# Tuning a minibinder against a Tol-Pal-associated thioesterase

The target is the Tol-Pal system-associated acyl-CoA thioesterase from Tepidiphilus.

Target sequence: MRYNGPAMDASAPAESHAIELRVYYEDTDCAGLVYYANYLRFCERGRTELLRGLGFSQNELMREHGIGFVVHRLQAHYRHPARLDDLLRLETRAVSATRTTVVFAQRLLRGDLPLFDAEVTVACVDLQRGRPVALPAAVRARLFLS

Starting minibinder: MREFDLLVIPEPLPGGGVTVEASIEYKDDDGEVRYASITLEKPRKDDDNFTVRITSSSSSSSSPVDDDPPAELFREFYLVALDFLQDYPLR

Here is the predicted structure of the unmutated complex.
Amino acid sequence: MRYNGPAMDASAPAESHAIELRVYYEDTDCAGLVYYANYLRFCERGRTELLRGLGFSQNELMREHGIGFVVHRLQAHYRHPARLDDLLRLETRAVSATRTTVVFAQRLLRGDLPLFDAEVTVACVDLQRGRPVALPAAVRARLFLS
Amino acid sequence: MREFDLLVIPEPLPGGGVTVEASIEYKDDDGEVRYASITLEKPRKDDDNFTVRITSSSSSSSSPVDDDPPAELFREFYLVALDFLQDYPLR
Repeated sequence: MRYNGPAMDASAPAESHAIELRVYYEDTDCAGLVYYANYLRFCERGRTELLRGLGFSQNELMREHGIGFVVHRLQAHYRHPARLDDLLRLETRAVSATRTTVVFAQRLLRGDLPLFDAEVTVACVDLQRGRPVALPAAVRARLFLS
Repeated sequence: MREFDLLVIPEPLPGGGVTVEASIEYKDDDGEVRYASITLEKPRKDDDNFTVRITSSSSSSSSPVDDDPPAELFREFYLVALDFLQDYPLR
């Protein structure tokens, strides 16, 4: 059995990570439509699970290194509504980085239908001082050199 | 549901506060491209209150119409901005 194909070059973004989400009552308004803010919370879960899959717990980064990831910029396109009881797939991919930031591309789908796209720039910050700091070398290496 | 683009930019302030600007671009019922922005500002980390400023504009060359976004869209992007304001910096 073969996975991940041939070797990937260093210029390629990390492979897409995916999670599944069921829409529950708590996600929706009284008409059963997902609140627009909740799409962004789904996106945060996706970024969290991508990092976890690479071996990084955000709680451990916070506790042991005093760092966290904060949104510096978010751009999104809302295409079609998600509704109560939908089963959604959220795809997340790290597409680029600077010394202190990572850009993620995220897409939310129902079946083959894209409902929502986002590009999210997160900054690595010293939580005590509220200032940007460098991404840990281990995090950067695993995001882009798989 | 109306298709739209969203841009959110949180900015830290001295003293641990935050400014959050959420901007939308959408097409109105006449097909004209409209822009609206809401800015929430909490000057210090421990403040219980924040200020709100709203702007809107149009890509049309006609005189600006003092039209607000559709109520449902406005409510939702306000809640987006509020969500960022309340959870900053750990979002």

All structures and binding effects here are computed rather than measured, so they may be mistaken.

## The binder's first strand and helix

What do V8T and P10F do to the starting design? Binder V8 pairs backbones with target L74 and rests against it, while P10 only grazes target V71 and H72.

Prediction: The modelled interaction gets much weaker. F10 reaches both target residues and adds a backbone hydrogen bond to H72. T8 keeps its backbone bond but loses the packing against L74, so this spot may need a nonpolar side chain.

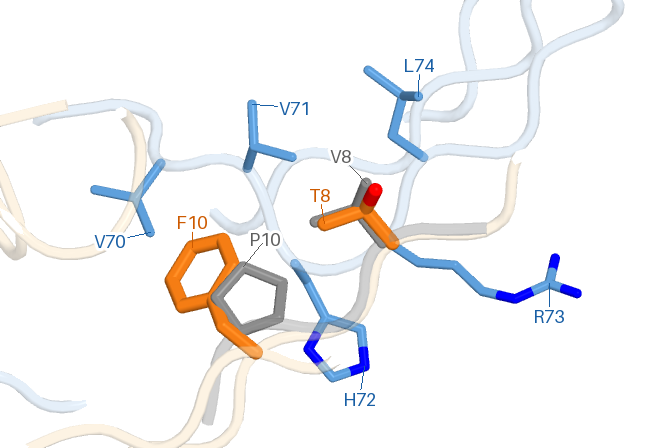
V8T and P10F beside target V70 to L74, with old side chains gray, new ones orange and target residues blue. Throughout, dashed lines are the polar contacts of just the one model drawn; the discussion ignores those that don't recur across predictions.

How about F84V with R91I? F84, on the binder's helix, leans on target V71, and the terminal R91 sits near the like-charged target R41.

Prediction: This mutant is expected to be a weaker binder. I91 merely skims target E44, Q58 and F69. V84 has no lasting contact, probably for lack of reach, and binder V80 loses target L40.

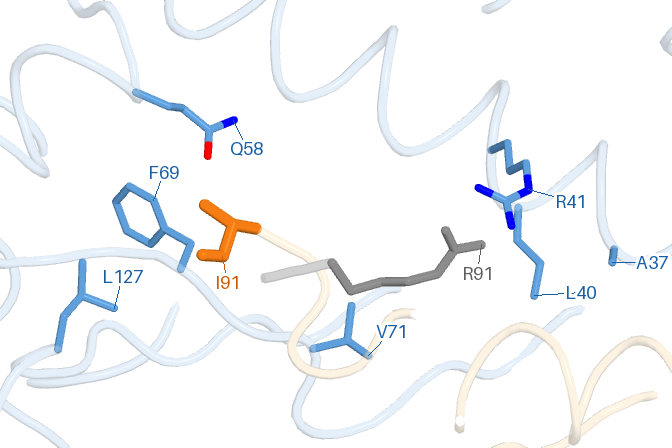
R91I amid target residues including R41, Q58 and F69.

What happens with E76P and D83A? Binder E76 lies against target Y35 and Y36 and hydrogen bonds to the Y36 backbone, though it is near the negative D29. Binder D83 forms a salt bridge with target R41.

Prediction: The predicted effect is negative. P76 keeps only its packing with Y36, and A83 cannot form the bridge. New hydrogen bonds from the binder's tail to target V71 and R47 apparently do not compensate.

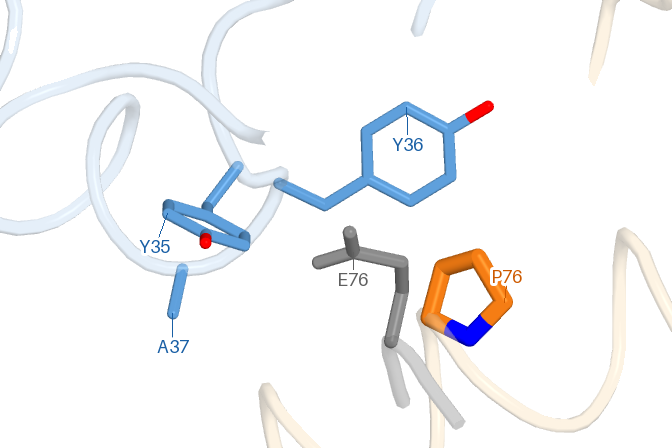
E76P beside target Y35, Y36 and A37.

Do L7M and L73S make a difference? Binder L7 lies across target R73 and Q75, and binder L73 just brushes target Y36.

Prediction: The mutant is inferior by the score. Both new residues keep much the same partners, and binder F77 gains contact with Y36, so the contacts do not explain the drop.

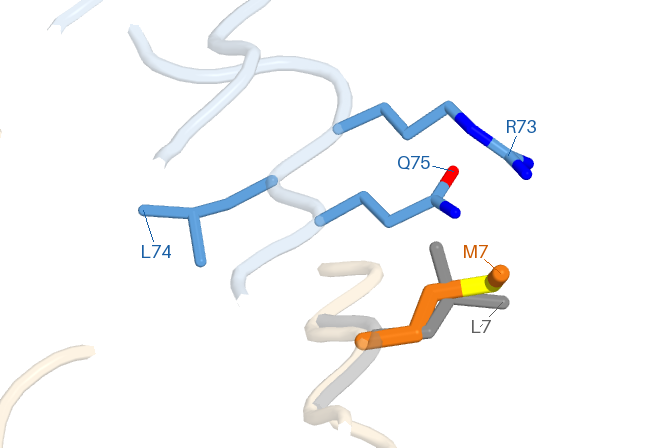
L7M next to target R73, L74 and Q75.

What follows from M1G, D5E and V80Y together? Binder M1 touches target Y36 and P81, D5 hydrogen bonds to target H77, and V80 nestles among target Y36, A37 and L40.

Prediction: Binding is expected to be far weaker. The binder docks differently, and none of the new residues holds on to the target. Tyrosine may be too bulky for position 80, though the other substitutions could share the blame.

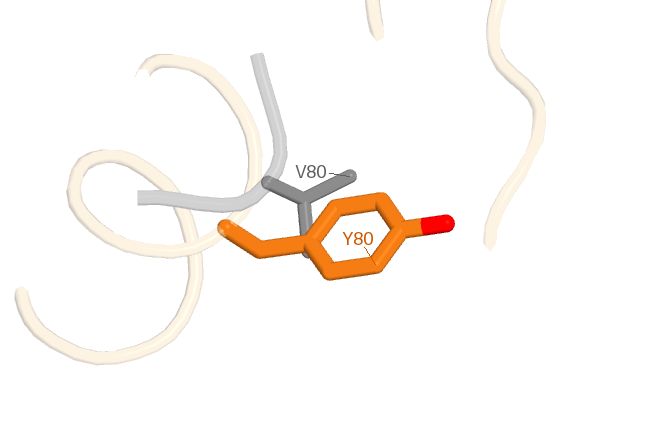
V80Y with the old binder overlaid on the new pose, and no target residue near enough to draw.

Where do E3H and F84L lead? Binder E3 hydrogen bonds to target H77 and touches R79, while F84 meets target V71.

Prediction: The predicted effect is strongly negative. H3 trades the H77 bond for one to the R79 backbone. L84, like valine before it, loses V71, which suggests that the aromatic ring is needed to span the gap.

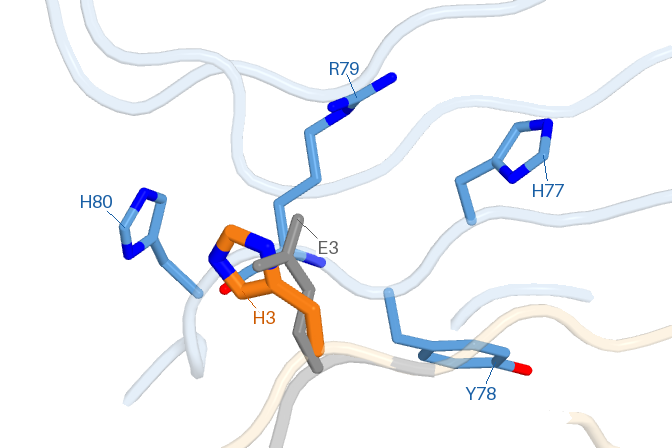
E3H alongside target H77 to H80.

## The strand and the C-terminal tail

How does the binder take D5L, I9L and R91Y? Its D5 bonds to target H77, I9 lightly touches target H72 and R73, and R91 is close to target R41.

Prediction: The modelled interaction is about the same. L5 still touches H77 without the hydrogen bond, and L9 settles against R73. Y91 lies on target L40 and R41 and bonds to R47 through its backbone. Gains and losses may cancel, and the starting design remains the parent sequence.

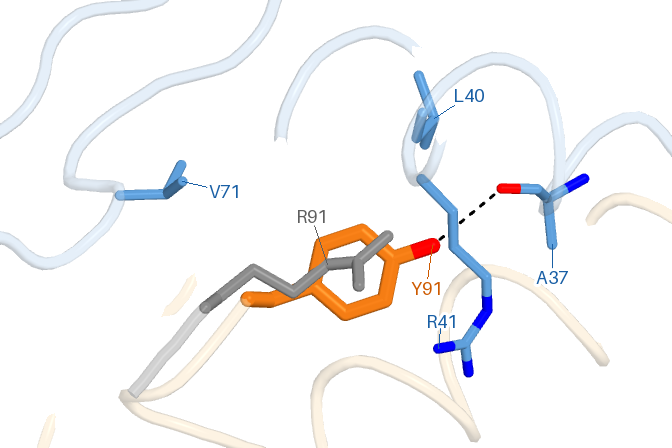
R91Y with target A37, L40, R41 and V71.

What about E3N, E76P and R91M? Binder E3 and E76 hydrogen bond to target H77 and Y36 respectively, and R91 neighbors target R41.

Prediction: A weaker binder is expected. N3 touches only target R79, P76 again loses Y35 and the Y36 bond, and M91 finds target L40. The lost hydrogen bonds plausibly outweigh the relief of charge repulsion.

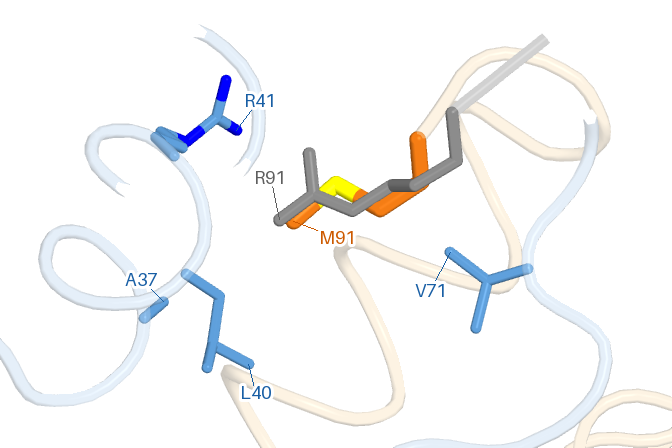
R91M near target L40 and R41.

## The helix and strand around target Y36

What comes of E76R, V80A and L90W? Binder E76 bonds to target Y36 near D29, V80 touches target Y36, A37 and L40, and L90 skims target M62, V70 and L127.

Prediction: By the score, this mutant is far inferior. R76 gains a salt bridge with D29 and W90 rests on V70, but the Y36 bond and Y35 contact vanish, and A80 falls short of L40. A close fit here seems to matter more than matching charges.

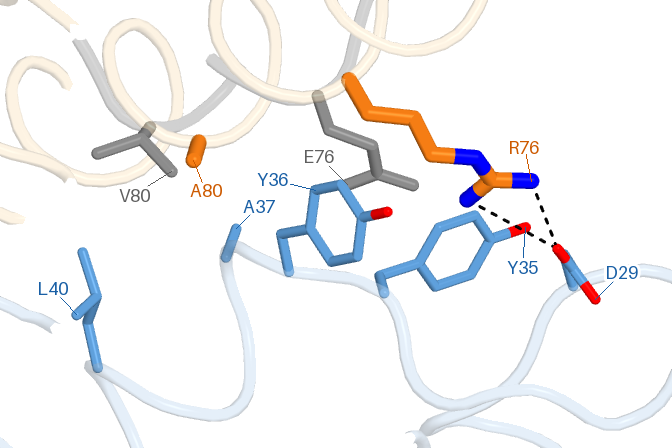
E76R and V80A facing target D29, Y35, Y36, A37 and L40.

What if F4L, V8A and F84I are combined? Binder F4 sits against target Y36 and Y78 and pairs backbones with Y78. V8 and F84 cover target L74 and V71.

Prediction: The modelled interaction becomes far weaker. No reliable binding arrangement emerges, so new contacts cannot be read. Shrinking these hydrophobic side chains all at once may remove too much buried surface.

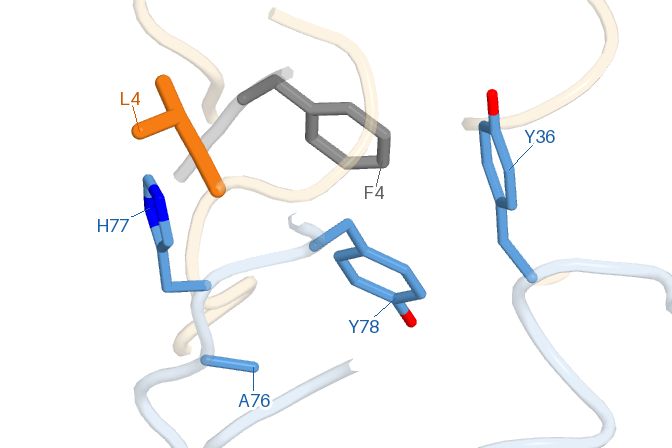
F4L near target Y36 and Y78, with the mutant overlaid on the earlier design's pose.

How do P10V and V80I play out? Binder P10 has only glancing contact with target V71 and H72, while V80 sits among target Y36, A37 and L40.

Prediction: The modelled interaction gets stronger, and this mutant becomes the parent sequence. V10 rests on H72 and hydrogen bonds to it through the backbone. Unlike proline, valine has a backbone NH and suits a strand, although F10 also paired with H72, so pairing alone is not enough. I80 keeps the old partners and may fill the space better. Binder I9, L73 and Y88 also settle onto target R73, Y36 and V70 respectively.

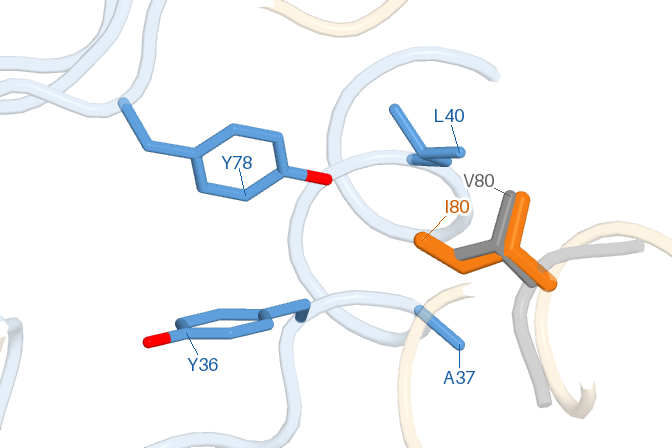
V80I among target Y36, A37, L40 and Y78.

What do E76Q and P89G do to this parent sequence? Binder E76 still touches target Y35 and bonds to Y36, and P89 brushes target F69, V70 and L127.

Prediction: The predicted effect is neutral, and neither substitution is kept. Q76 preserves glutamate's contacts, suggesting that they need hydrogen bonding ability more than charge. G89 only grazes V70, and binder L90 loses target L127.

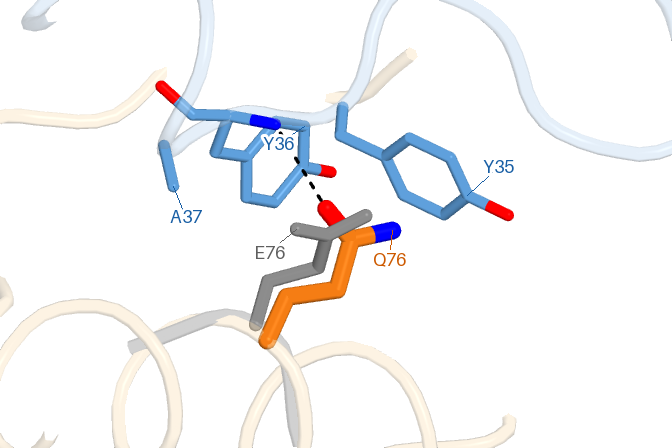
E76Q next to target Y35, Y36 and A37.

## The strand pairing and its flanking contacts

What is the effect of F4I, D83K and L90Y? Binder F4 contacts target Y36 and Y78, D83 bridges to target R41, and L90 touches target L127.

Prediction: The mutant is roughly level by the score and is not adopted. The binder shifts: I4 scarcely reaches Y78, and binder L6 takes over the backbone pairing with it. K83 gives up the bridge and touches target A37, while Y90 meets target L40 and pairs with V71. These replacements may offset the losses.

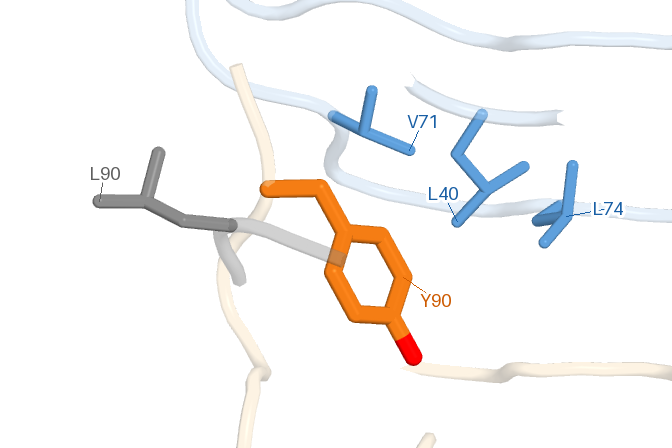
L90Y near target L40, V71 and L74, with the old binder overlaid on the new pose.

How does L6M fare alongside E76Q? Binder L6 pairs backbones with target A76 and touches Y78, and E76 contacts target Y35 and Y36.

Prediction: The modelled interaction gets weaker. Q76 keeps its contacts, but the strand slides, pairing M6 with Y78 and binder V8 with A76. Binder E3 loses target H77, and F4 loses its bond to Y78. The previous mutant slid similarly at no net cost, so the slide alone may not explain this.

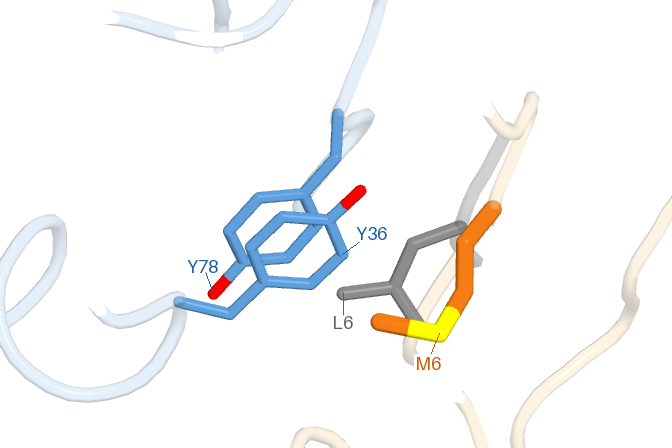
L6M by target Y36 and Y78, with the old binder overlaid on the new pose.

What happens when L7N, E76Q and L90R arrive together? Binder L7 lies over target R73 and Q75, E76 bonds to target Y36, and L90 rests on target L127.

Prediction: This mutant is expected to be a stronger binder and becomes the parent sequence. N7 only brushes target L74 and Q75, and Q76 holds the old contacts. R90 pairs backbones with target V71 despite nearing the positive R41, while binder R91 bonds to target R47 and L6 gains target L74. Binder V10, I80 and Y88 lose some packing. A better secured tail may help, but similar bonds appeared with E76P and D83A without a net gain, and no substitution can be credited alone.

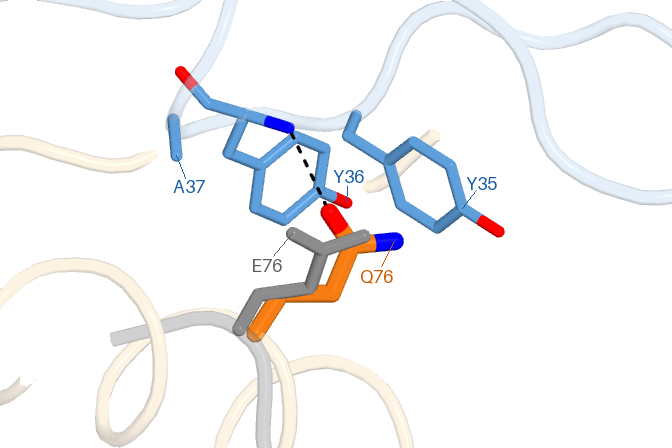
E76Q at target Y35, Y36 and A37.

What do V10A, L73V and Q76M change? Binder V10 pairs with target H72, L73 touches target Y36, and Q76 contacts target Y35 and bonds to Y36.

Prediction: The predicted effect is sharply negative. A10 keeps its backbone bonds, but V73 no longer reaches Y36, and M76 loses both Y35 and the hydrogen bond. The looser hold around Y36 is a likely cause, echoing proline and arginine at position 76.

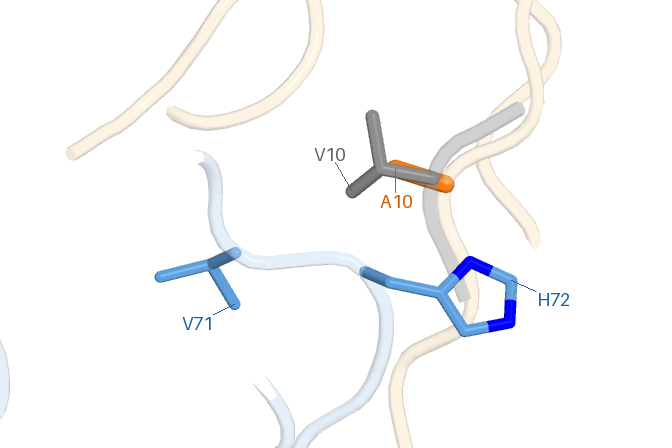
V10A opposite target V71 and H72.

How does L6M behave with I9D? Binder L6 touches target L74 and Y78 and pairs with A76, while I9 lies against target R73.

Prediction: Little change in binding is expected, so the parent sequence stays. This time M6 keeps the A76 pairing, though it loses L74. D9 forms a salt bridge with R73, perhaps offset by binder D5 losing its hydrogen bond to target H77.

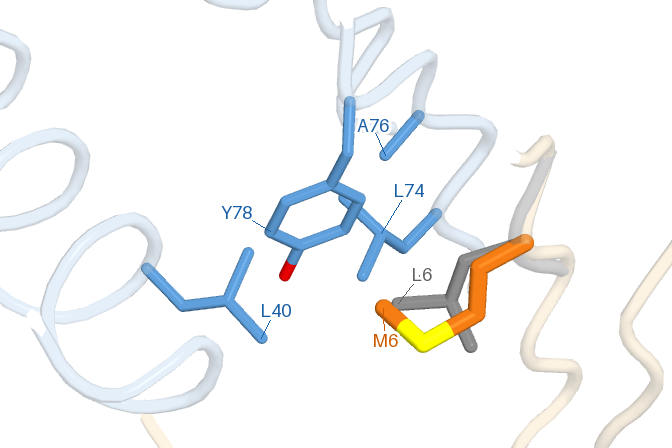
L6M among target L40, L74, A76 and Y78.

## What the target asks of a binder

The best design by prediction carries L7N, P10V, E76Q, V80I and L90R: MREFDLNVIVEPLPGGGVTVEASIEYKDDDGEVRYASITLEKPRKDDDNFTVRITSSSSSSSSPVDDDPPAELFRQFYLIALDFLQDYPRR

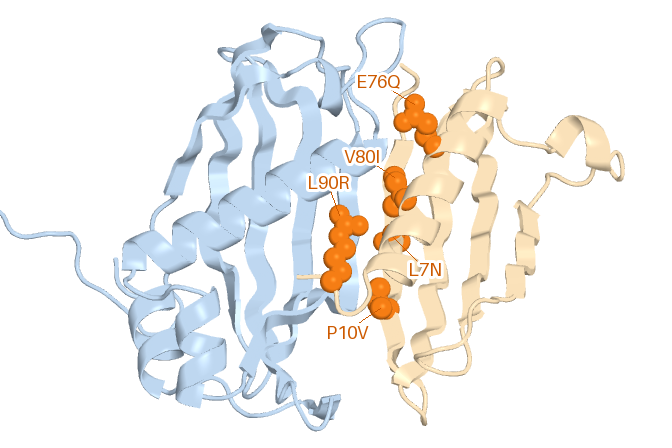
The final complex, with the target pale blue, the binder pale orange and side chains that differ from the start as orange spheres.

The predictions favor a binder strand whose positions 4, 6, 8 and 10 pair with target Y78, A76, L74 and H72. Hydrophobic side chains suit these spots, with F4, L6, V8 and V10 in the best design. Binder E3 and D5 add hydrogen bonds to target H77, while position 9 appears to tolerate either a nonpolar or an acidic residue beside target R73.

On the binder's helix, they favor leucine at 73 and glutamine or glutamate at 76 against target Y36, a medium branched side chain at 80, and phenylalanine at 84 against target L40 and V71. Binder D83 and D87 complement target R41, and the tail reaches target V71 and R47 through its backbone.

Because substitutions always came in groups, the warnings are inferences. The predictions disfavor threonine or alanine at 8, tyrosine or alanine at 80, aliphatic replacements for F84, and any residue at 76 that gives up the hydrogen bond to the backbone of target Y36.